Sequence edits in a minibinder against a bacterial DUF427 domain-containing protein

Target sequence: MSEAPVPSGYQQRPDYRVDLLARTNVMTATLESRRLASSDACLVVDEQDHGLVVYFPRDSVDLTQLEAVDLHTVCPFKGEASYWTVPGGDRPWIAWTYPHPHPPVARLAGYIAFDQSVVAVTIGAGRYTGVRS

Starting binder, 80 residues: GGPPRHLTDEEVFALLVELWPLFQRRARQLGVPPAEMEEAASQAVEALKASRVRSIKEGKRLFIKLFVNGLLDYLRSRAR

In silico complex, binder last:
């Protein structure tokens, strides 16, 4: 069931930069000693040079370790975010997603990011054939 | 000028877009990660909508104050 569209800041700021960089590096997300995600198909997101955030394909995230929370926030450029936390902990959330991103960043749909201040994200070597196309 | 009023949703959103780079800079200066910044901004939007102001300029100043206070609240809760 659709809701009213989330308004977009791109009308006022069409040059707002969100770079979505598809990577073949194996990346992992680990909370303390627990692996939450591992993928070689992550997006690295650079929004206006304010720090890199790694987004994992949803199907690479072990959602059985996470609990959805009733929190929704709005970025004027990426859209409305939904959140998860760890059950039984005292953190209000540790992960988020944009289920309906605005068109310039539509590729974010289906990805989940983690709070990198508490979830250790590692970036490994990319897959490289050594053959130029 | 004029009597106090609530800003419209359109006025609040326009301020959010205008202030977004400032919000990002303040959060980065304080070491607040992007998602916590976005949460603080969303809370500040709700508080601004609930406030009466005499002008868009007054609303803008209040919005910045609400946002920065939200960042500081986050930092205090984490420092425990």
């Amino acid at each position: 069931m659709s809701e009213a569209p989330v308004p977009s800041g791109y009308q006022q700021r069409p040059d707002y930069r969100v770079d979505l960089l598809a990577r073949t590096n194996v990346m992992t997300a680990t909370l303390e000693s627990r692996r939450l995600a591992s993928s070689d198909a992550c997006l690295v997101v650079d929004e206006q040079d304010h720090g890199l955030v790694v987004y994992f394909p949803r199907d690479s995230v072990d959602l059985t370790q996470l609990e959805a929370v009733d929190l929704h926030t709005v970025c004027p450029f990426k859209g409305e975010a939904s959140y998860w936390t760890v059950p039984g902990g005292d953190r209000p959330w540790i992960a988020w997603t944009y289920p309906h991103p605005h068109p310039p960043v539509a590729r974010l749909a289906g990805y989940i990011a983690f709070d990198q201040s508490v979830v250790a994200v590692t970036i490994g070597a990319g897959r490289y054939t050594g053959v130029r196309s | 000028g004029g009597p106090p009023r609530h800003l419209t949703d359109e006025e609040v959103f326009a301020l959010l877009v205008e202030l977004w780079p400032l919000f990002q800079r303040r959060a980065r200066q304080l070491g607040v990660p992007p998602a916590e910044m976005e949460e603080a901004a969303s809370q500040a939007v709700e508080a601004l909508k609930a406030s009466r102001v005499r002008s868009i300029k007054e609303g803008k100043r209040l919005f910045i104050k609400l946002f920065v206070n939200g960042l500081l609240d986050y930092l205090r809760s984490r420092a425990r």

The site on this DUF427 protein is built from loops and strands, and the binder meets it with two helices. On helix 1, binder F13, L16, V17, W20 and P21 lie against target P7 to G9, Q12, R13, Y16 and C75 to F77, while binder Q24 and R28 reach the loop at target D49 and H50. On helix 2, binder A35, E36, E38, E39 and S42 face a patch that includes target T73, V74, K78, W93, W96 and Y98.

All structures and binding outcomes here come from computer prediction, not from measurement. Each mutant is made from the best design so far, called the reference, and compared with it.

What happens with A14H, on helix 1 of the binder?

Result: The mutant ranks worse, and the starting design remains the reference. Binder A14 only grazes target Q12, whereas histidine rests against it and hydrogen-bonds to it through both side chain and backbone. These added contacts do not explain the decline.

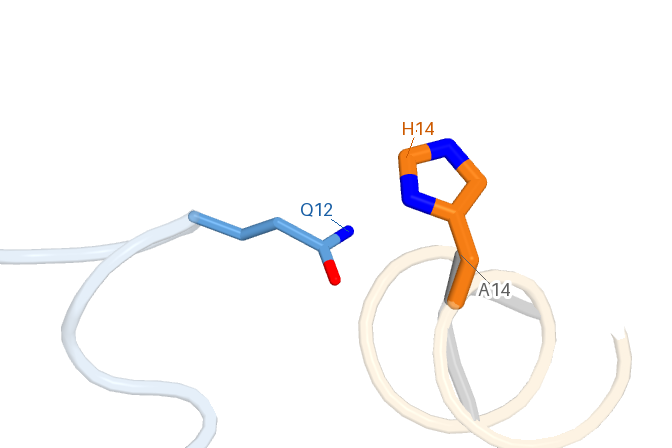
Binder edit A14H beside target Q12, with the old side chain in gray, the new one in orange and the target in blue. In every panel, a dashed line is a polar contact in that particular model; the text goes by what most predictions agree on, which may be fewer bonds.

How does the binder fare with F13V, Q24W and R28Q together on helix 1?

Result: Predicted binding is far weaker, and the edits are dropped. In the reference, binder F13 covers target P7, S8, G9 and P76, binder Q24 hydrogen-bonds to target Y16 and H50, and binder R28 bonds to the backbone of target D49. The mutant cannot be placed reliably on the target, so its contacts are unknown, and no single edit can be blamed.

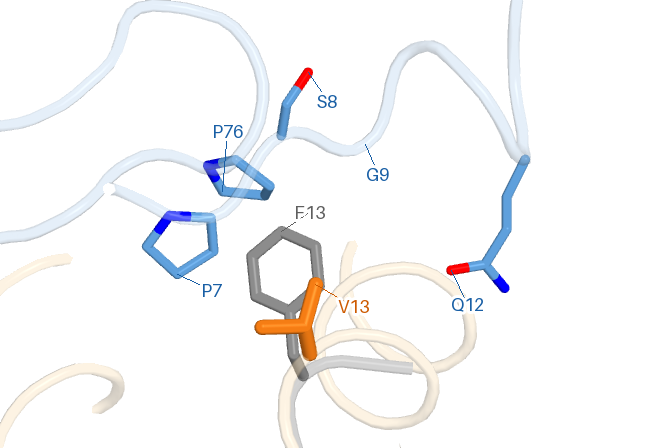
Binder edit F13V with target P7, S8, G9, Q12 and P76.

What does E38L do on helix 2?

Result: Computed binding goes down sharply, so E38 stays. This binder glutamate forms a salt bridge with target K78 and a hydrogen bond with target Y98, though it also lies near the like charge of target E47. The mutant has no dependable modelled position. Leucine's side chain can make neither bond, which suggests that this spot needs a polar group.

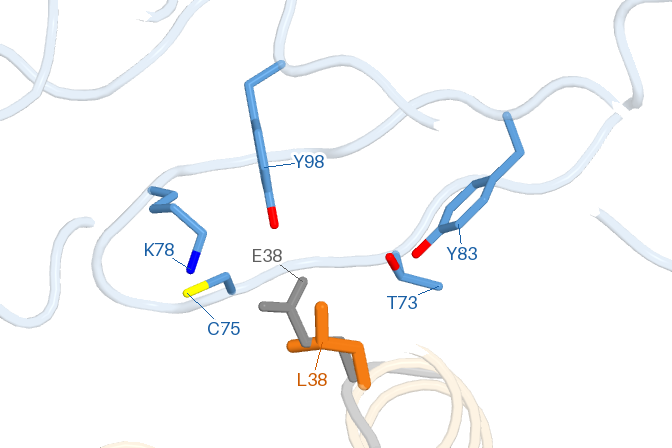
Binder edit E38L with target T73, C75, K78, Y83 and Y98.

What is the effect of F13N on helix 1?

Result: The edit is predicted to weaken binding and is not kept. The ring of binder F13 spans target P7, S8, G9 and P76, but asparagine reaches only P7. A new contact between binder V17 and target P76 does not make up the difference. Proline rings and the exposed backbone at glycine probably suit a broad nonpolar face better than a small amide.

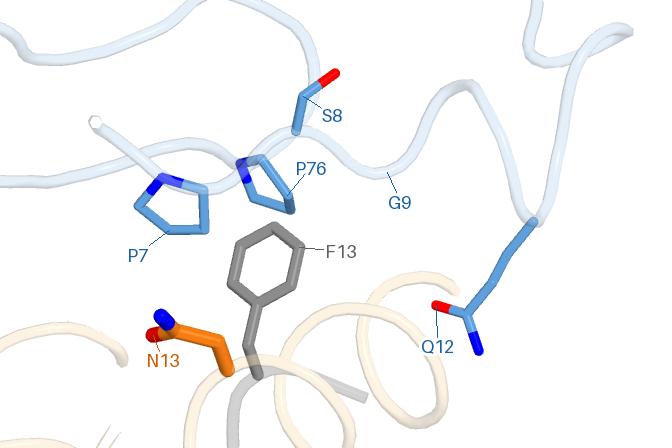
Binder edit F13N among target P7, S8, G9, Q12 and P76.

What if Q24N shortens an amide side chain on helix 1?

Result: The mutant ranks better and becomes the reference. Binder N24 keeps the hydrogen bond to target Y16, trades the one to H50 for one to the backbone of Q48, and nestles against D49 and H50. Elsewhere, binder A14 gains a backbone hydrogen bond to target Q12, binder V17 meets target P76 and binder R25 meets target D49, while binder R28 loses its bond to the D49 backbone. The shorter side chain may let the helix settle more snugly against these loops.

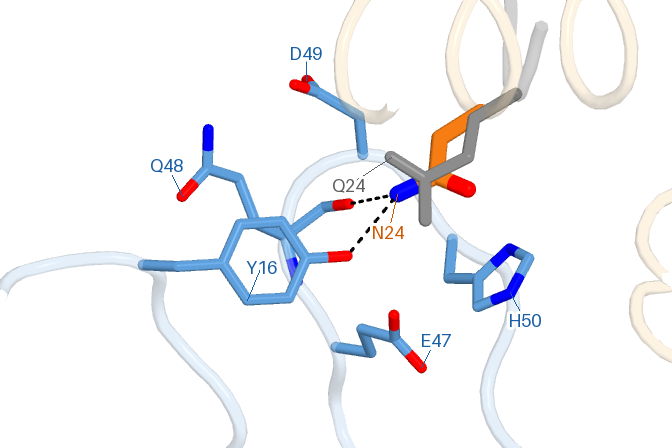
Binder edit Q24N with target Y16, E47, Q48, D49 and H50.

How does A14S, which adds a hydroxyl on helix 1, compare?

Result: It ranks about the same, and A14 is retained. Serine keeps the backbone hydrogen bond to target Q12 and adds a side-chain bond, while binder R28 comes to rest on target D49. A hydrogen bond at a protein surface often just replaces one to water, which may be why nothing is gained.

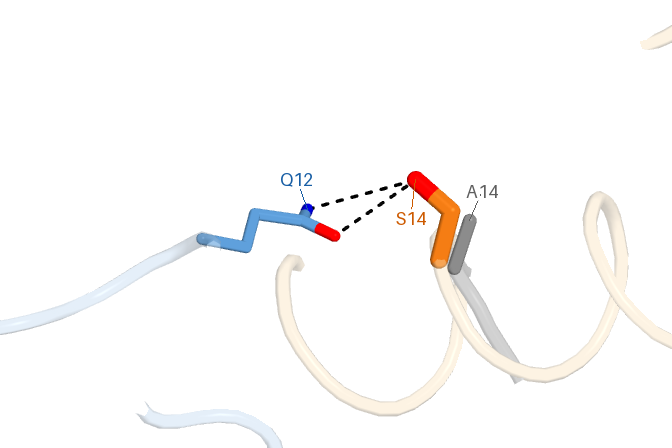
Binder edit A14S beside target Q12.

What follows from E36L on helix 2?

Result: Computed binding is essentially unchanged, and the reference stands. Binder E36 lies against target W93, close to the negative charge of target D115. Leucine keeps the tryptophan contact and removes the like-charge pairing, so relieving that repulsion does not seem to be enough in itself.

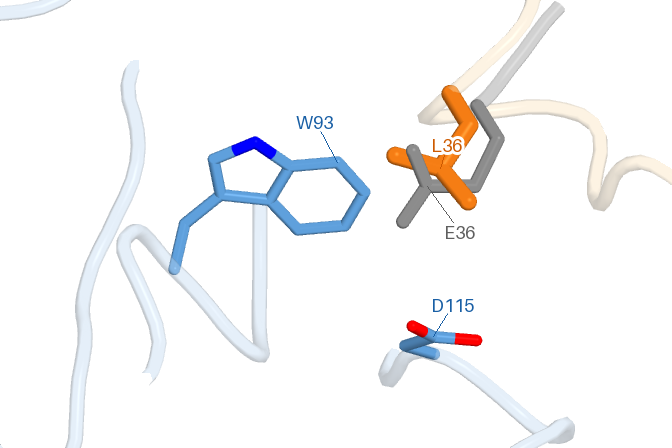
Binder edit E36L with target W93 and D115.

What does P21Q do within helix 1?

Result: Predicted binding is weaker, so the proline stays. Binder P21 sits against target R13. Glutamine replaces that packing with a hydrogen bond, and the backbone hydrogen bond from binder E18 to target R13 disappears. Proline leaves nearby helix carbonyls without their usual partner, so it may help offer the backbone to the arginine.

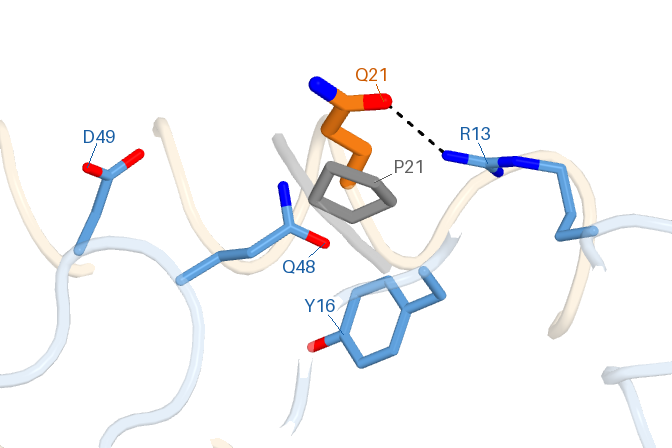
Binder edit P21Q with target R13, Y16, Q48 and D49.

What happens when E38Q turns an acid on helix 2 into an amide?

Result: The mutant ranks about level with the reference and is not adopted. Binder Q38 keeps the hydrogen bond to target Y98 but has neither the salt bridge to target K78 nor the repulsion from target E47. Binder P21 and P33 also gain contacts with target Y16 and S117, respectively. Set beside E38L, this suggests that hydrogen bonding matters more here than charge.

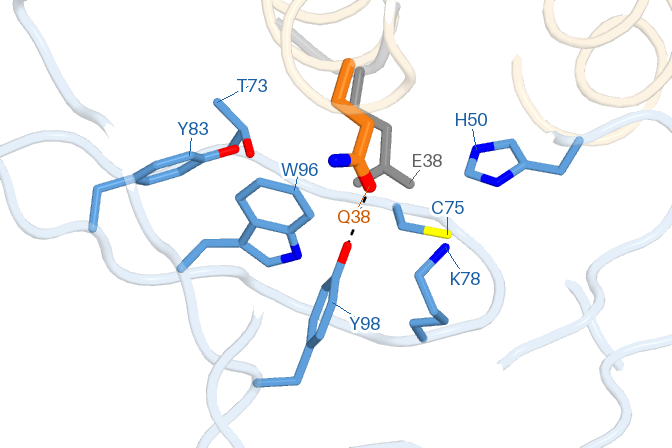
Binder edit E38Q with target H50, T73, C75, K78, Y83, W96 and Y98.

How do V17I on helix 1 and A35I and E38R on helix 2 fare together?

Result: The combination is predicted to impair binding and is set aside. Binder I17 touches the same target residues as valine: G9, Q12, R13 and P76. Binder I35 extends beyond target W93 and W96 to Y83, I94 and D115. Binder R38 gives up target K78 and Y98 to hydrogen-bond with Y83 and lean on W96. Among other shifts, binder F13 loses target G9, and the hydrogen bond to target W93 passes from binder E39 to E36. Losing the Y98 bond could matter, but the effects of the edits cannot be separated.

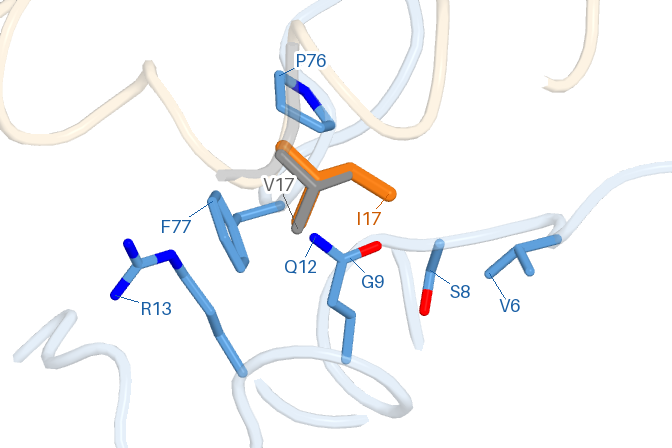
Binder edit V17I with target V6, S8, G9, Q12, R13, P76 and F77.

What is the effect of R28L on helix 1?

Result: Predicted binding holds about steady, and R28 remains. In the reference, this binder arginine hydrogen-bonds to the backbone of target H50, whereas leucine merely brushes target D49. The arginine's bond therefore appears to contribute little.

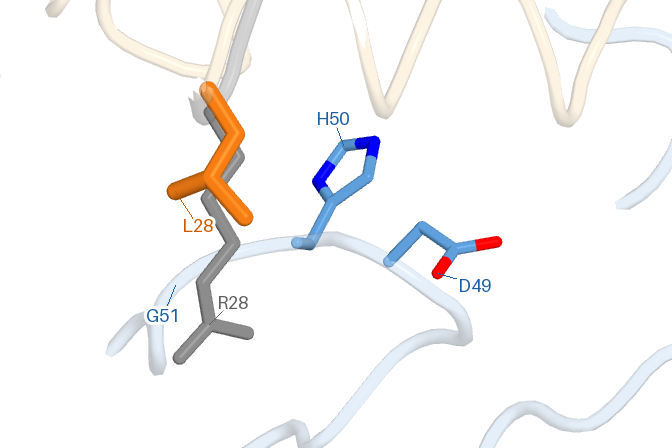
Binder edit R28L with target D49, H50 and G51.

What does E36A do on helix 2?

Result: Computed binding goes up, and A36 joins N24 in the reference. Alanine still touches target W93 and puts no negative charge near target D115. Leucine did the same without benefit, so small size may count along with the loss of charge. The contacts alone do not distinguish the two.

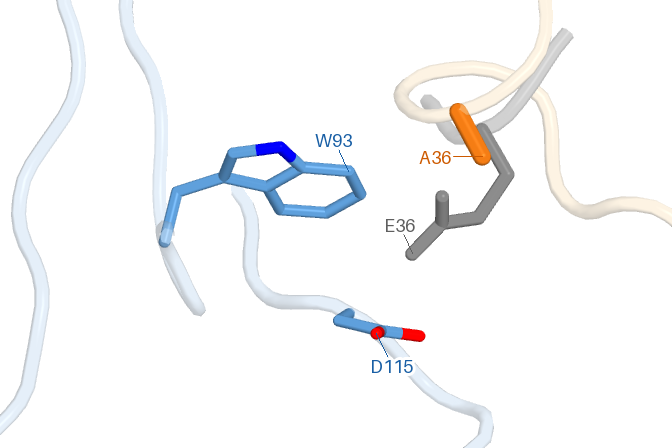
Binder edit E36A with target W93 and D115.

How does V17Q on helix 1 compare?

Result: It ranks far worse and is discarded. Binder V17 is tucked among target G9, Q12, R13 and P76, with a backbone hydrogen bond to R13. No trustworthy arrangement emerges for the mutant complex, so it is only an inference that a longer, polar side chain fits this niche poorly.

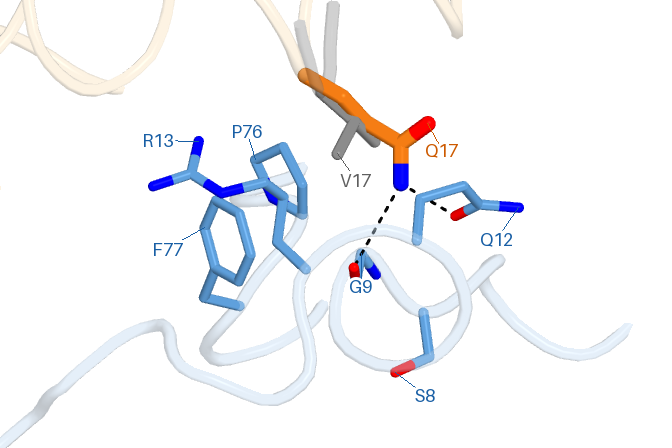
Binder edit V17Q with target S8, G9, Q12, R13, P76 and F77.

What comes of S42N on helix 2?

Result: The edit is predicted to strengthen binding and is carried forward. Like serine, binder N42 lies against target T73 and hydrogen-bonds to the backbone of target V74. The difference appears a helical turn away, where binder E38 leaves its salt bridge with target K78, hydrogen-bonds to target T73 and packs against T73 and V74. The benefit may come from this closer fit along the target strand.

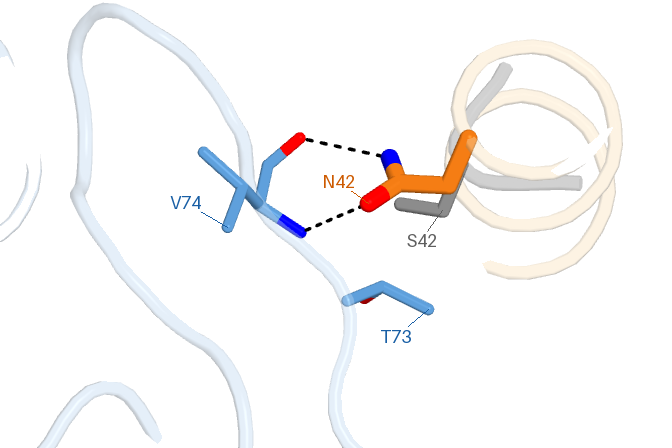
Binder edit S42N with target T73 and V74.

What does V17Q do now that the binder carries N42?

Result: Predicted binding is again far weaker, and valine stays. Binder V17 here contacts target G9, Q12, R13, P76 and F77. Glutamine keeps the backbone hydrogen bond to R13 but no longer packs against R13 or F77. Binder A14 also loses its bond to target Q12, and binder E38 its packing against target Y98. The pattern supports a preference for a compact nonpolar side chain at position 17.

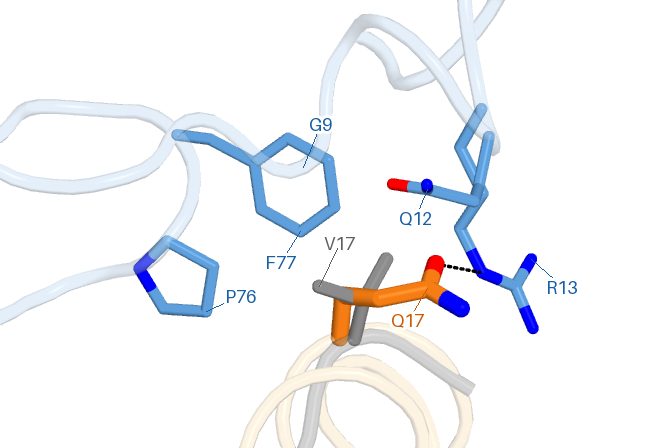
Binder edit V17Q with target G9, Q12, R13, P76 and F77.

What happens with L16F on helix 1 plus E38Q and E39R on helix 2?

Result: Predicted binding is stronger, and this mutant becomes the reference. Binder F16 reaches target V74 as well as P76. Binder Q38 keeps the hydrogen bonds to target T73 and Y98, while its bond to the target backbone moves from C75 to T73. Binder R39 lies against target W93, where glutamate made a hydrogen bond, and arginine often pairs well with aromatic rings. Binder W20 gains a hydrogen bond to target E47 and binder P33 meets target S117, while binder V17 loses its P76 contact and its backbone bond to target R13. E38Q alone made little difference in an earlier reference, but no edit here can be credited individually.

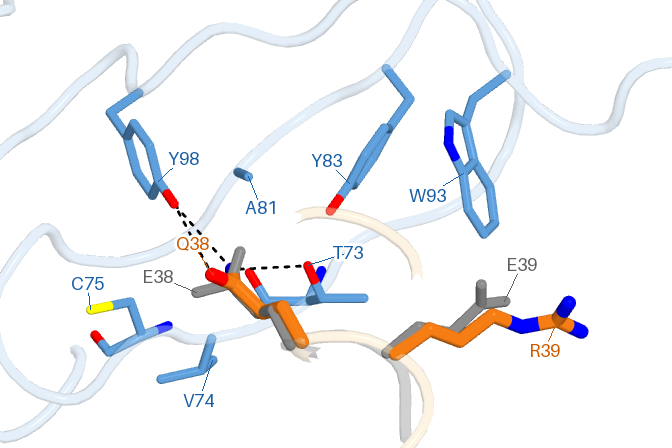
Binder edits E38Q and E39R with target T73, V74, C75, A81, Y83, W93 and Y98.

That mutant is the best design overall, carrying L16F, Q24N, E36A, E38Q, E39R and S42N. It ranks far better than the start, and its interface is predicted with confidence.

Final binder: GGPPRHLTDEEVFALFVELWPLFNRRARQLGVPPAAMQRAANQAVEALKASRVRSIKEGKRLFIKLFVNGLLDYLRSRAR

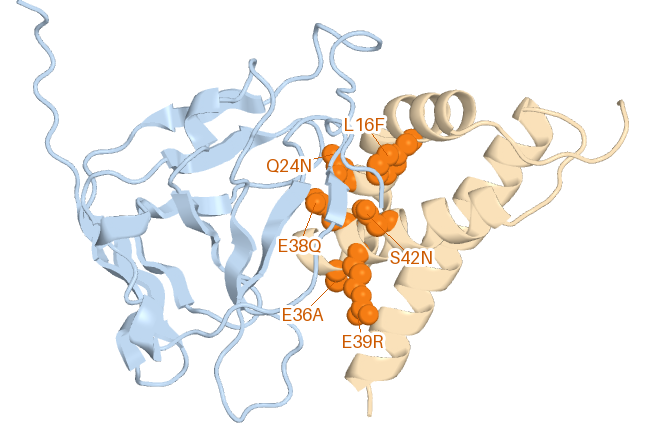
The whole final complex, with the target in pale blue, the binder in pale orange and the side chains that differ from the start as orange spheres.

On binder helix 1, the predictions favor nonpolar shapes against the target loops around G9 and P76: an aromatic ring at 13, a compact valine at 17 and proline at 21. Binder W20 lies in the middle of this surface, though no edit tests it. At 24 they favor a short amide that reaches target Y16 and the Q48 backbone.

On binder helix 2, they favor a small neutral residue at 36, glutamate or glutamine at 38 to hydrogen-bond with target T73 and Y98, and asparagine at 42 beside the backbone of target V74. Binder F16 and R39 are supported only as part of a combination. The predictions argue against amides at binder 13, 17 or 21, histidine at 14 and leucine at 38, and against assuming that an extra hydrogen bond will improve a design.